Biochemist: The target is myosin-2 essential light chain isoform X2, from Malacalcyonacea.

Target sequence: MGDLSDKELTLCKDVFSLYDTTGSDKIALSSMGEALRAMRTNPTEADIQKITKDFKTNEISFDQFLPVYSSLKQHQDQLGHKGTPEGIIECFRHFDRDLNGVVSSGELRNLLTTLGEKLSDEEFDSLTSGYINNKGEVSYEDFVRGVMEM

Starting 72-residue minibinder: SDDDDEAEQEELLAQLNALSVALSKALKIKRRAEAAGDEEEAEKIQKRIDELKRSIRIYLVRLFRVIARRRQ

Predicted structure:
């Protein structure tokens, strides 16, 4: 349960629903590990096996999933586990059609300024300084790791 | 405050990771629906993919704004 934000609860339901292939508001217990990893947690296989031993069925509902997620998230927050750049790099990889590890600086600016909130040109220039090569391309792995290490 | 910014950055990272995994899964489900000839399911999943991509863009902007702010 926990006091999850409305945004976090909505995301949790959205992710859960993608594993609910039958539309029954239940997912296979075997999908729990993937769903928990999708929800910001980094459980080991041992953690997943320990969690799933407590369930006596092959399926779980969202009402059963949510407290497990909340408890695991709280435990990992207590251990000081922080989000990693790998998840952000994967986000950029979804937009990298050629799978070559780079995006143009123009494409990067367009991605970060297109909808709703946007970076100012000053913010963009400050963050990307030193990451744009002679071809006007950005290695998004180098960029993400560099800006997040600060 | 710096503590609030650090917590916001960590939350945005977690949300983006969840969105990225959800997008990867949605793309796989769409490919399966297309292979099965289930055009109605493929269209439903495509709408979900579009929503996930929009959310990713919004959260990326928010993340990098927090990062830029913390560098000030």
């Amino acid at each position: 349960m926990g006091d999850l934000s409305d945004k976090e609860l909505t995301l949790c339901k959205d992710v859960f629903s993608l594993y609910d292939t039958t539309g029954s508001d239940k997912i296979a217990l075997s999908s729990m590990g993937e769903a928990l990893r999708a929800m910001r947690t980094n459980p080991t296989e041992a953690d997943i096996q320990k969690i799933t031993k407590d369930f006596k069925t092959n399926e779980i509902s969202f009402d059963q999933f949510l407290p497990v997620y909340s408890s695991l998230k709280q435990h990992q927050d207590q251990l000081g586990h922080k989000g990693t750049p790998e998840g952000i790099i994967e986000c950029f990889r979804h937009f990298d059609r050629d799978l070559n590890g780079v995006v143009s600086s123009g494409e990067l600016r367009n991605l970060l300024t297109t909808l709703g909130e946007k970076l100012s040109d000053e913010e963009f220039d400050s963050l990307t300084s030193g990451y744009i090569n002679n071809k006007g391309e950005v290695s998004y792995e180098d960029f993400v790791r560099g800006v997040m290490e600060m | 405050s710096d503590d609030d910014d650090e917590a916001e950055q960590e939350e945005l990272l977690a949300q983006l990771n969840a969105l990225s995994v959800a997008l990867s899964k949605a793309l796989k489900i769409k490919r399966r629906a297309e292979a099965a000839g289930d055009e109605e399911e493929a269209e439903k999943i495509q709408k979900r993919i579009d929503e996930l991509k929009r959310s990713i863009r919004i959260y990326l902007v928010r993340l990098f704004r927090v990062i830029a702010r913390r560098r000030q």

How does the binder sit?

Structural biologist: On two helices. Its Leu13, Leu16 and Leu63 meet the target's Ile88, while its Phe64 nestles among the target's Phe92, Leu112, Leu119, Leu127, Phe143 and Val147. All structures and outcomes here come from computation, with no experiment behind them.

Biochemist: What do N17G, S20L, L27K and V61E together do to binding?

Structural biologist: They weaken predicted binding greatly, leaving no reliable pose. Ser20 had hydrogen-bonded to the target's His94, and Val61 lay against its Leu112 and Lys118. Burying a charge at 61 could be costly, but four mutations share the blame.

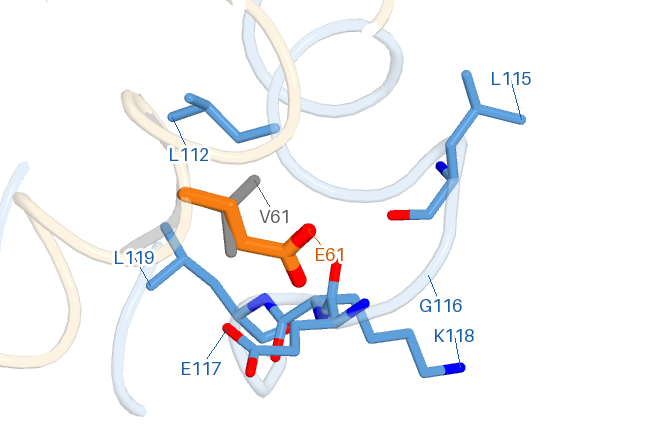
V61E overlaid on the parent's pose near target Leu112 and Lys118, with the old side chain gray, the new orange and target residues blue. Only one of the repeated predictions is pictured each time, with dashes for its possible hydrogen bonds; some don't hold up in repeat predictions, and the text doesn't count them.

Biochemist: Is binding lost with E10D and R65D?

Structural biologist: Yes, predicted binding falls steeply, with no dependable pose. Glu10 only grazed the target, but Arg65 formed a salt bridge with target Glu117, which aspartate would probably repel.

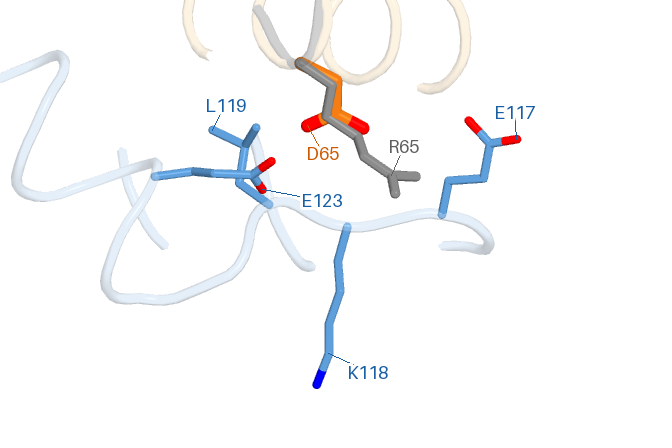
R65D overlaid on the parent's pose near target Glu117 and Glu123.

Biochemist: Does the R65E, A68P variant show enhanced affinity over the parent?

Structural biologist: No, its predicted affinity is much diminished, and its placement is uncertain. Again an acid replaces Arg65, while proline may distort the helix where Ala68 met the target's Glu123 and Leu127.

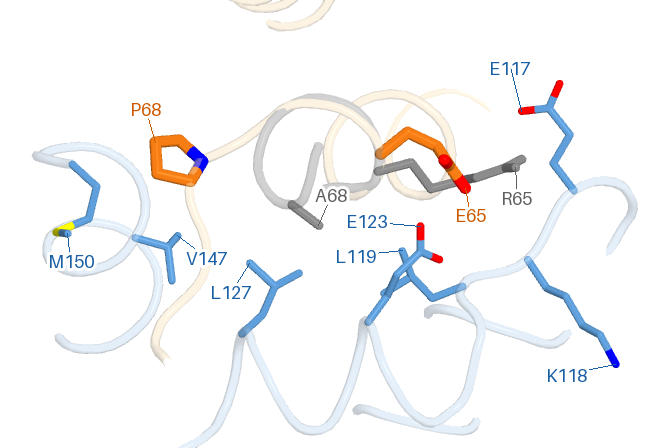
R65E and A68P overlaid on the parent's pose near target Glu117, Glu123 and Leu127.

Biochemist: What do A14M and R65F do?

Structural biologist: They weaken modelled binding. Phe65 rests on the target's Glu117 and Leu119 but cannot form the salt bridge, and Met14 only brushes target Arg40, where alanine fitted closely. Either loss could matter.

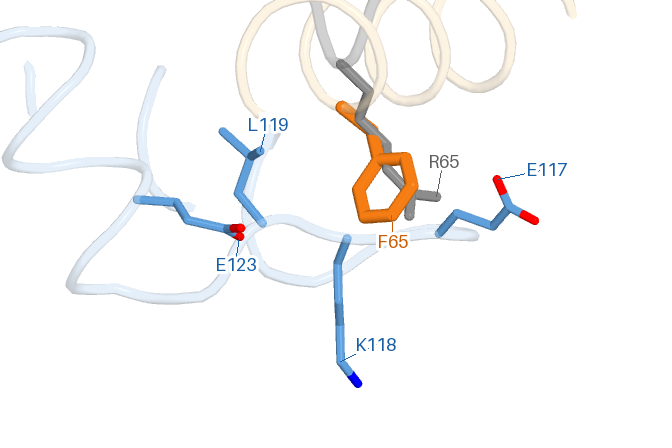
R65F beside target Glu117 and Leu119.

Biochemist: Is binding lost with F64I and R65K?

Structural biologist: Yes, it declines sharply in the prediction, and no convincing pose emerges. Lysine keeps the charge, so I suspect isoleucine, which is probably too small for Phe64's pocket.

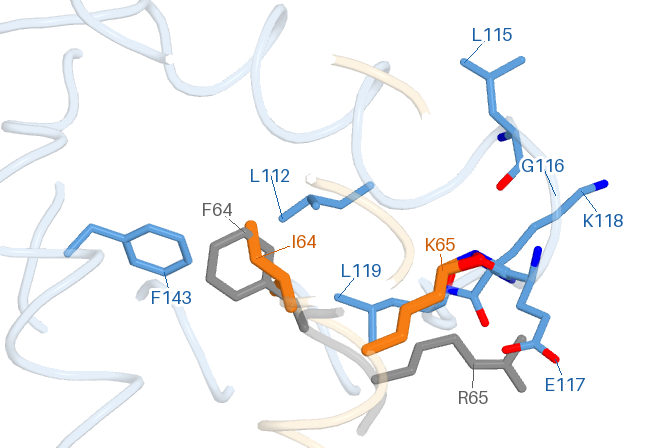
F64I and R65K near target Leu112, Glu117 and Phe143.

Biochemist: Does L13M enhance affinity?

Structural biologist: Yes, predicted affinity rises, and this becomes the parent. Methionine keeps leucine's contacts with the target's Gly83, Ile88 and Met148 and adds Thr84 and Pro85. Its longer, flexible chain seems to follow that surface better.

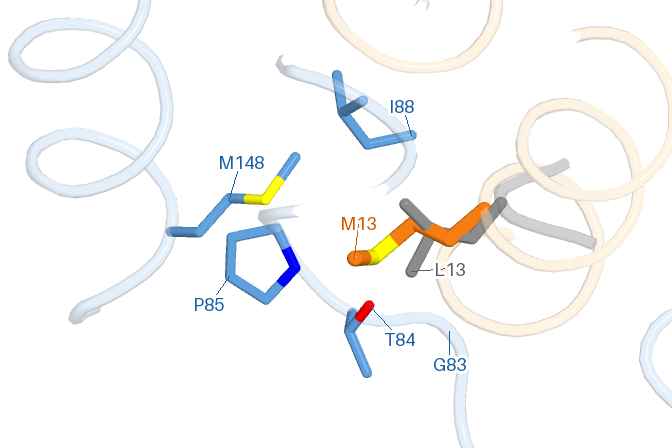
L13M among target Gly83, Thr84, Pro85, Ile88 and Met148.

Biochemist: What do L23A and A68I do?

Structural biologist: They strengthen predicted binding, and both carry forward. Ala23 still touches target His94, whose backbone gains a hydrogen bond from the binder's Lys53, perhaps because there is more room. Ile68 keeps target Glu123 but not Leu127, and Arg65 loses its bridge to Glu117, so the contacts explain the gain only partly.

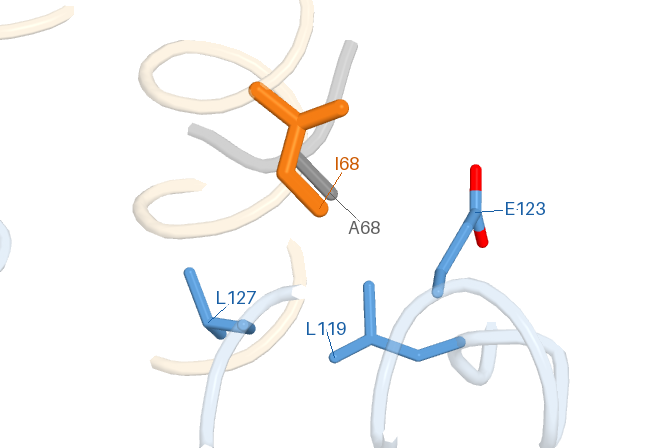
A68I near target Leu119, Glu123 and Leu127.

Biochemist: Is binding lost with A18P, K53A, L60F and R62H?

Structural biologist: Yes, modelled binding drops heavily and the pose shifts. Phe60 reaches more of the target than leucine did, and His62 hydrogen-bonds to target Glu117. But Ala53 gives up the bond to target His94, and Pro18 probably disrupts the first helix.

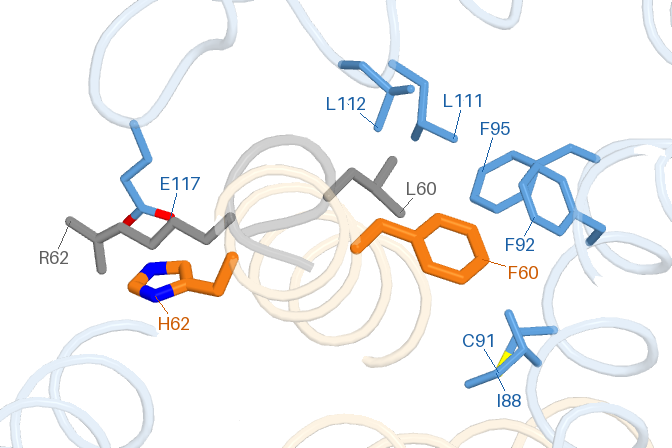
L60F and R62H near target Phe92, Phe95 and Glu117.

Biochemist: Does the E11H, A22R, F64P, R65K variant show enhanced affinity?

Structural biologist: No, predicted affinity is far lower, and the binder moves. His11 reaches target Arg40, Arg22 pairs with target Asp47, and Lys65 keeps the salt bridge that Arg65 now makes with target Glu123. Pro64, however, touches only Leu119, and emptying the pocket likely outweighs those additions.

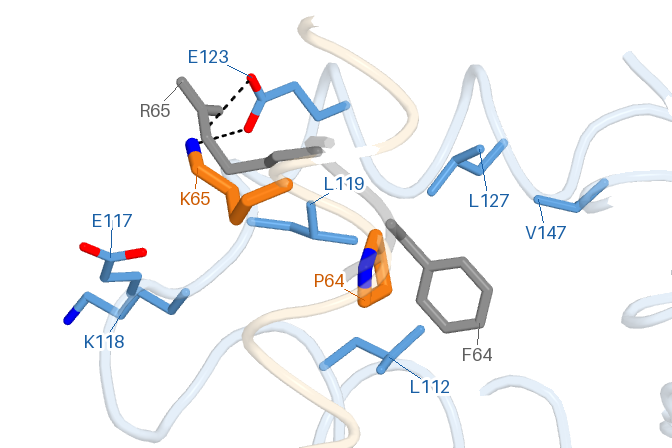
F64P and R65K near target Leu112, Leu119 and Glu123.

Biochemist: What do A23H and A26W do?

Structural biologist: They weaken predicted binding. Trp26, at a previously idle position, reaches the target's Leu18 and Thr21, and His23 hydrogen-bonds to its His94. Yet the binder's Lys53 loses its bond and Ser20 leaves target Cys91, so the added bulk may disturb the fit.

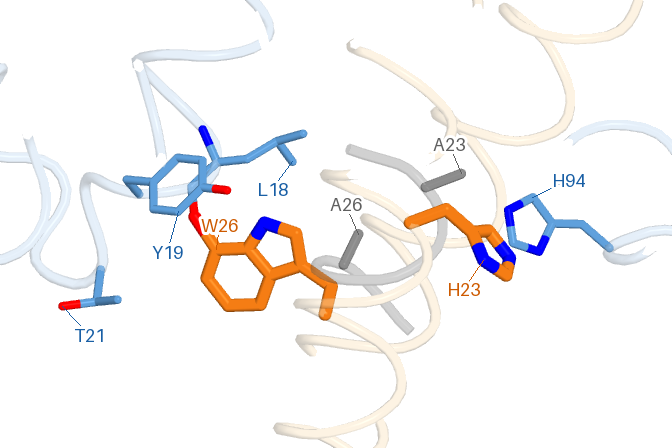
A26W and A23H near target Leu18, Thr21 and His94.

Biochemist: Is binding lost with L60F and L63A?

Structural biologist: Yes, it declines in the model. Phe60 extends from the target's Phe92 to its Ile88, Cys91 and Phe95, but Ala63 hardly reaches Ile88, which leucine covered. The ring may crowd the site, or alanine may leave a gap.

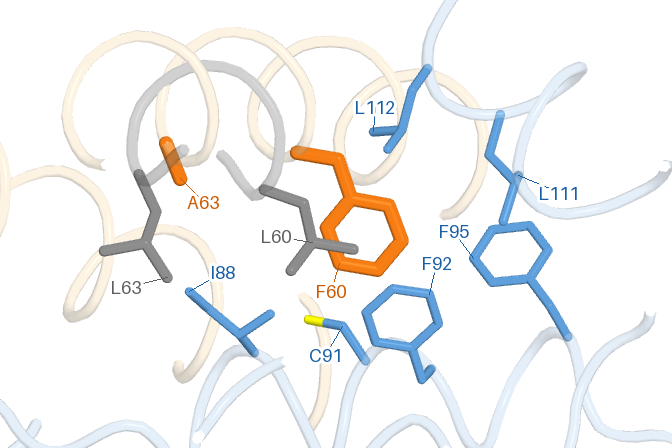
L60F and L63A near target Ile88, Cys91, Phe92 and Phe95.

Biochemist: Does the R48Y, R62P variant show enhanced affinity?

Structural biologist: No, predicted affinity is diminished. Neither arginine makes much contact in this parent, and Tyr48 picks up target Thr44. Pro62 makes no lasting contact and plausibly strains the helix that carries Phe64.

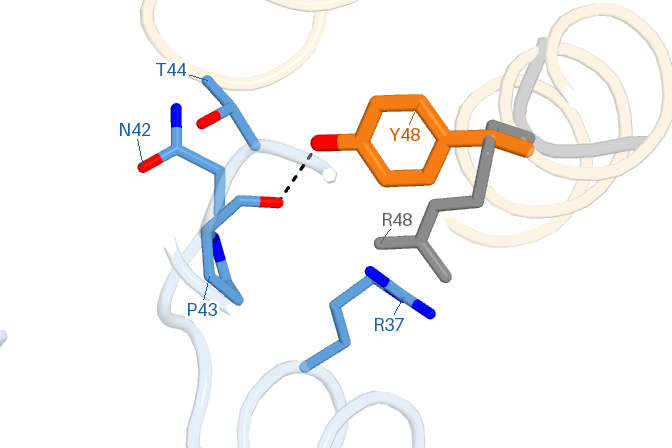
R48Y near target Thr44, with the parent overlaid on the variant's pose.

Biochemist: What do N17S and A22K do?

Structural biologist: They strengthen predicted binding, giving a new parent. Asn17 skimmed target Gly87, Ser17 also skims Gly83 and Thr84, and neither residue at 22 holds a contact. The contacts don't account for the gain.

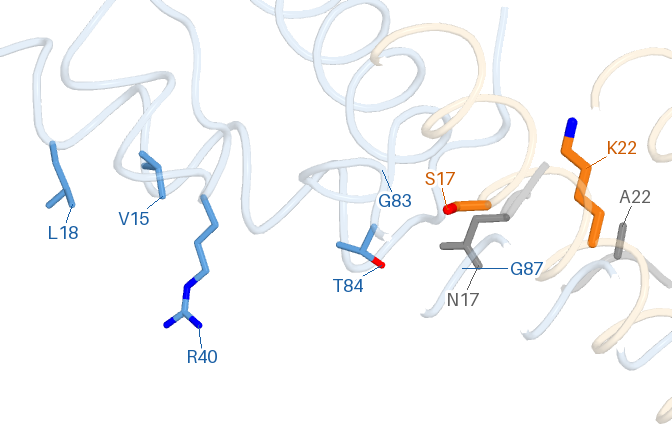
N17S and A22K with target Leu18, Gly83, Thr84 and Gly87.

Biochemist: Is binding lost with S20A, E39T, L63F and R65K?

Structural biologist: No, the model shows a gain, and all four are kept. Ala20 trades a side-chain hydrogen bond to target His94 for packing on Glu90, while the binder's Ser24 bonds to His94. Phe63 covers target Ile88 and Met148, as leucine did. Lys65 retains the bridge to target Glu123 and adds a bond to the Lys118 backbone. Position 39 stays off the interface. No one mutation can be credited.

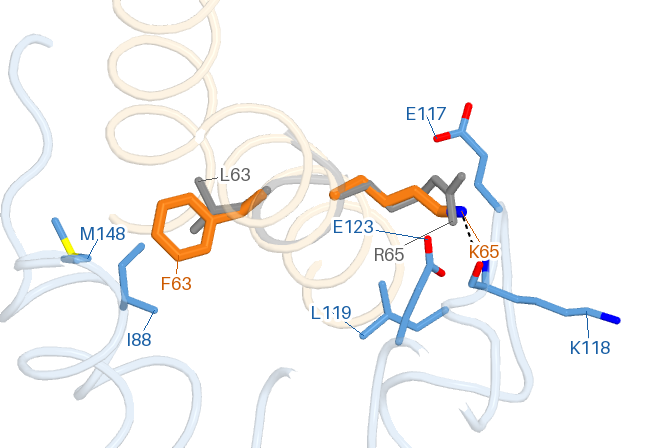
R65K and L63F near target Ile88, Lys118, Glu123 and Met148.

Biochemist: Does the M13V, L16E, I56K, F63L variant show enhanced affinity?

Structural biologist: No, predicted affinity collapses, with no trustworthy pose. All four original residues lay on the hydrophobic patch around the target's Ile88 and Cys91. Two shrink and two become charged, and those charges are probably expensive to bury.

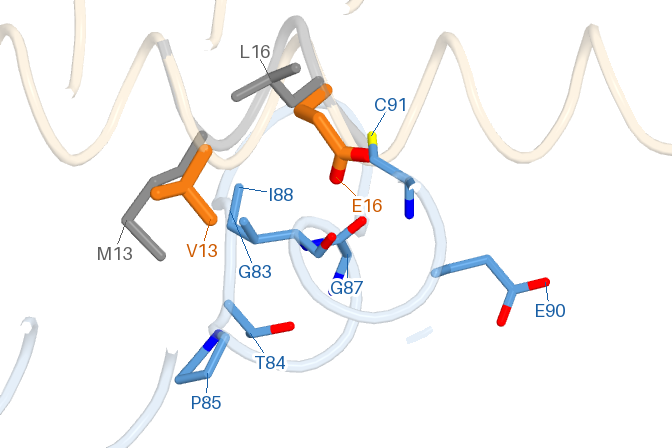
M13V and L16E overlaid on the parent's pose near target Ile88, Glu90 and Cys91.

Biochemist: What do L16V and S17N do?

Structural biologist: They weaken predicted binding greatly, though contacts change little. Val16 still meets the target's Ile88 and Cys91, and Asn17 rests on its Gly87. Earlier parents tolerated Asn17, so I suspect valine, which is shorter and less suited to a helix.

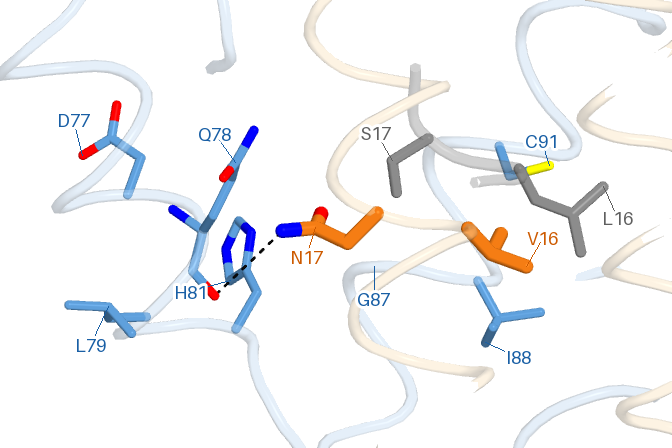
L16V and S17N near target Gly87, Ile88 and Cys91.

Biochemist: Is binding lost with I58A and F64I?

Structural biologist: Yes, modelled binding falls a long way. Ala58 lets go of target Leu115. Ile64 keeps the target's Leu112 and Leu119 but misses Phe92, Leu127, Phe143 and Val147, again suggesting an underfilled pocket.

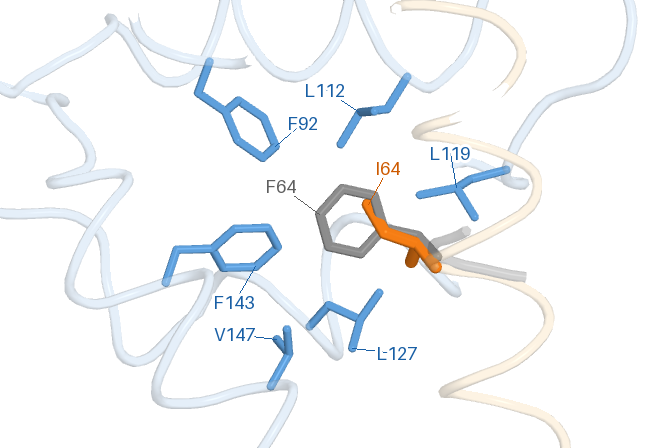
F64I near target Phe92, Leu112, Leu119 and Phe143.

Biochemist: Does F64Y enhance affinity?

Structural biologist: No, predicted affinity is comparable, so the parent stays. Tyrosine keeps all of phenylalanine's target partners except Leu119. The ring appears to be what counts, with the hydroxyl tolerated.

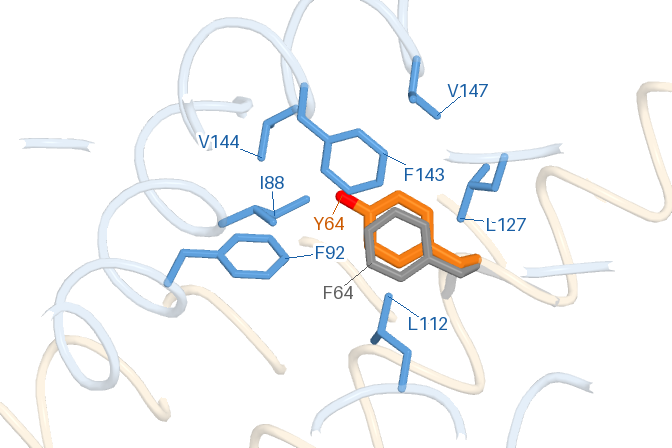
F64Y among target Phe92, Leu112 and Phe143, with the parent overlaid on the variant's pose.

Biochemist: Which design is best overall?

Structural biologist: The one carrying L13M, N17S, S20A, A22K, L23A, E39T, L63F, R65K and A68I. It is predicted to bind far better than the start, with a confidently modelled interface.

Final sequence: SDDDDEAEQEELMAQLSALAVKASKALKIKRRAEAAGDTEEAEKIQKRIDELKRSIRIYLVRFFKVIIRRRQ

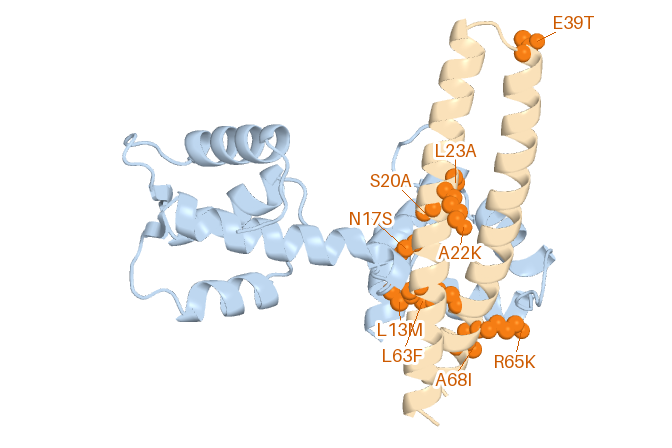
The final complex, with the target pale blue, the binder pale orange and side chains that differ from the start as orange spheres.

Biochemist: So what does this target want from a binder?

Structural biologist: The predictions favor an aromatic ring at binder position 64, filling the pocket around target Phe92 and Phe143. They favor methionine at 13 and sizeable hydrophobic side chains at 16, 56, 58, 60, 61 and 63, covering the target's Ile88, Cys91, Phe92, Leu112 and Leu115. Small residues at 20 and 23 and lysine at 53 suit the area around target His94, and a positive charge at 65 suits its Glu117 and Glu123. Most of this rests on combined mutations, but the predictions argue against helix prolines, charges on the hydrophobic patch, acids at 65 and smaller side chains at 16 or 64.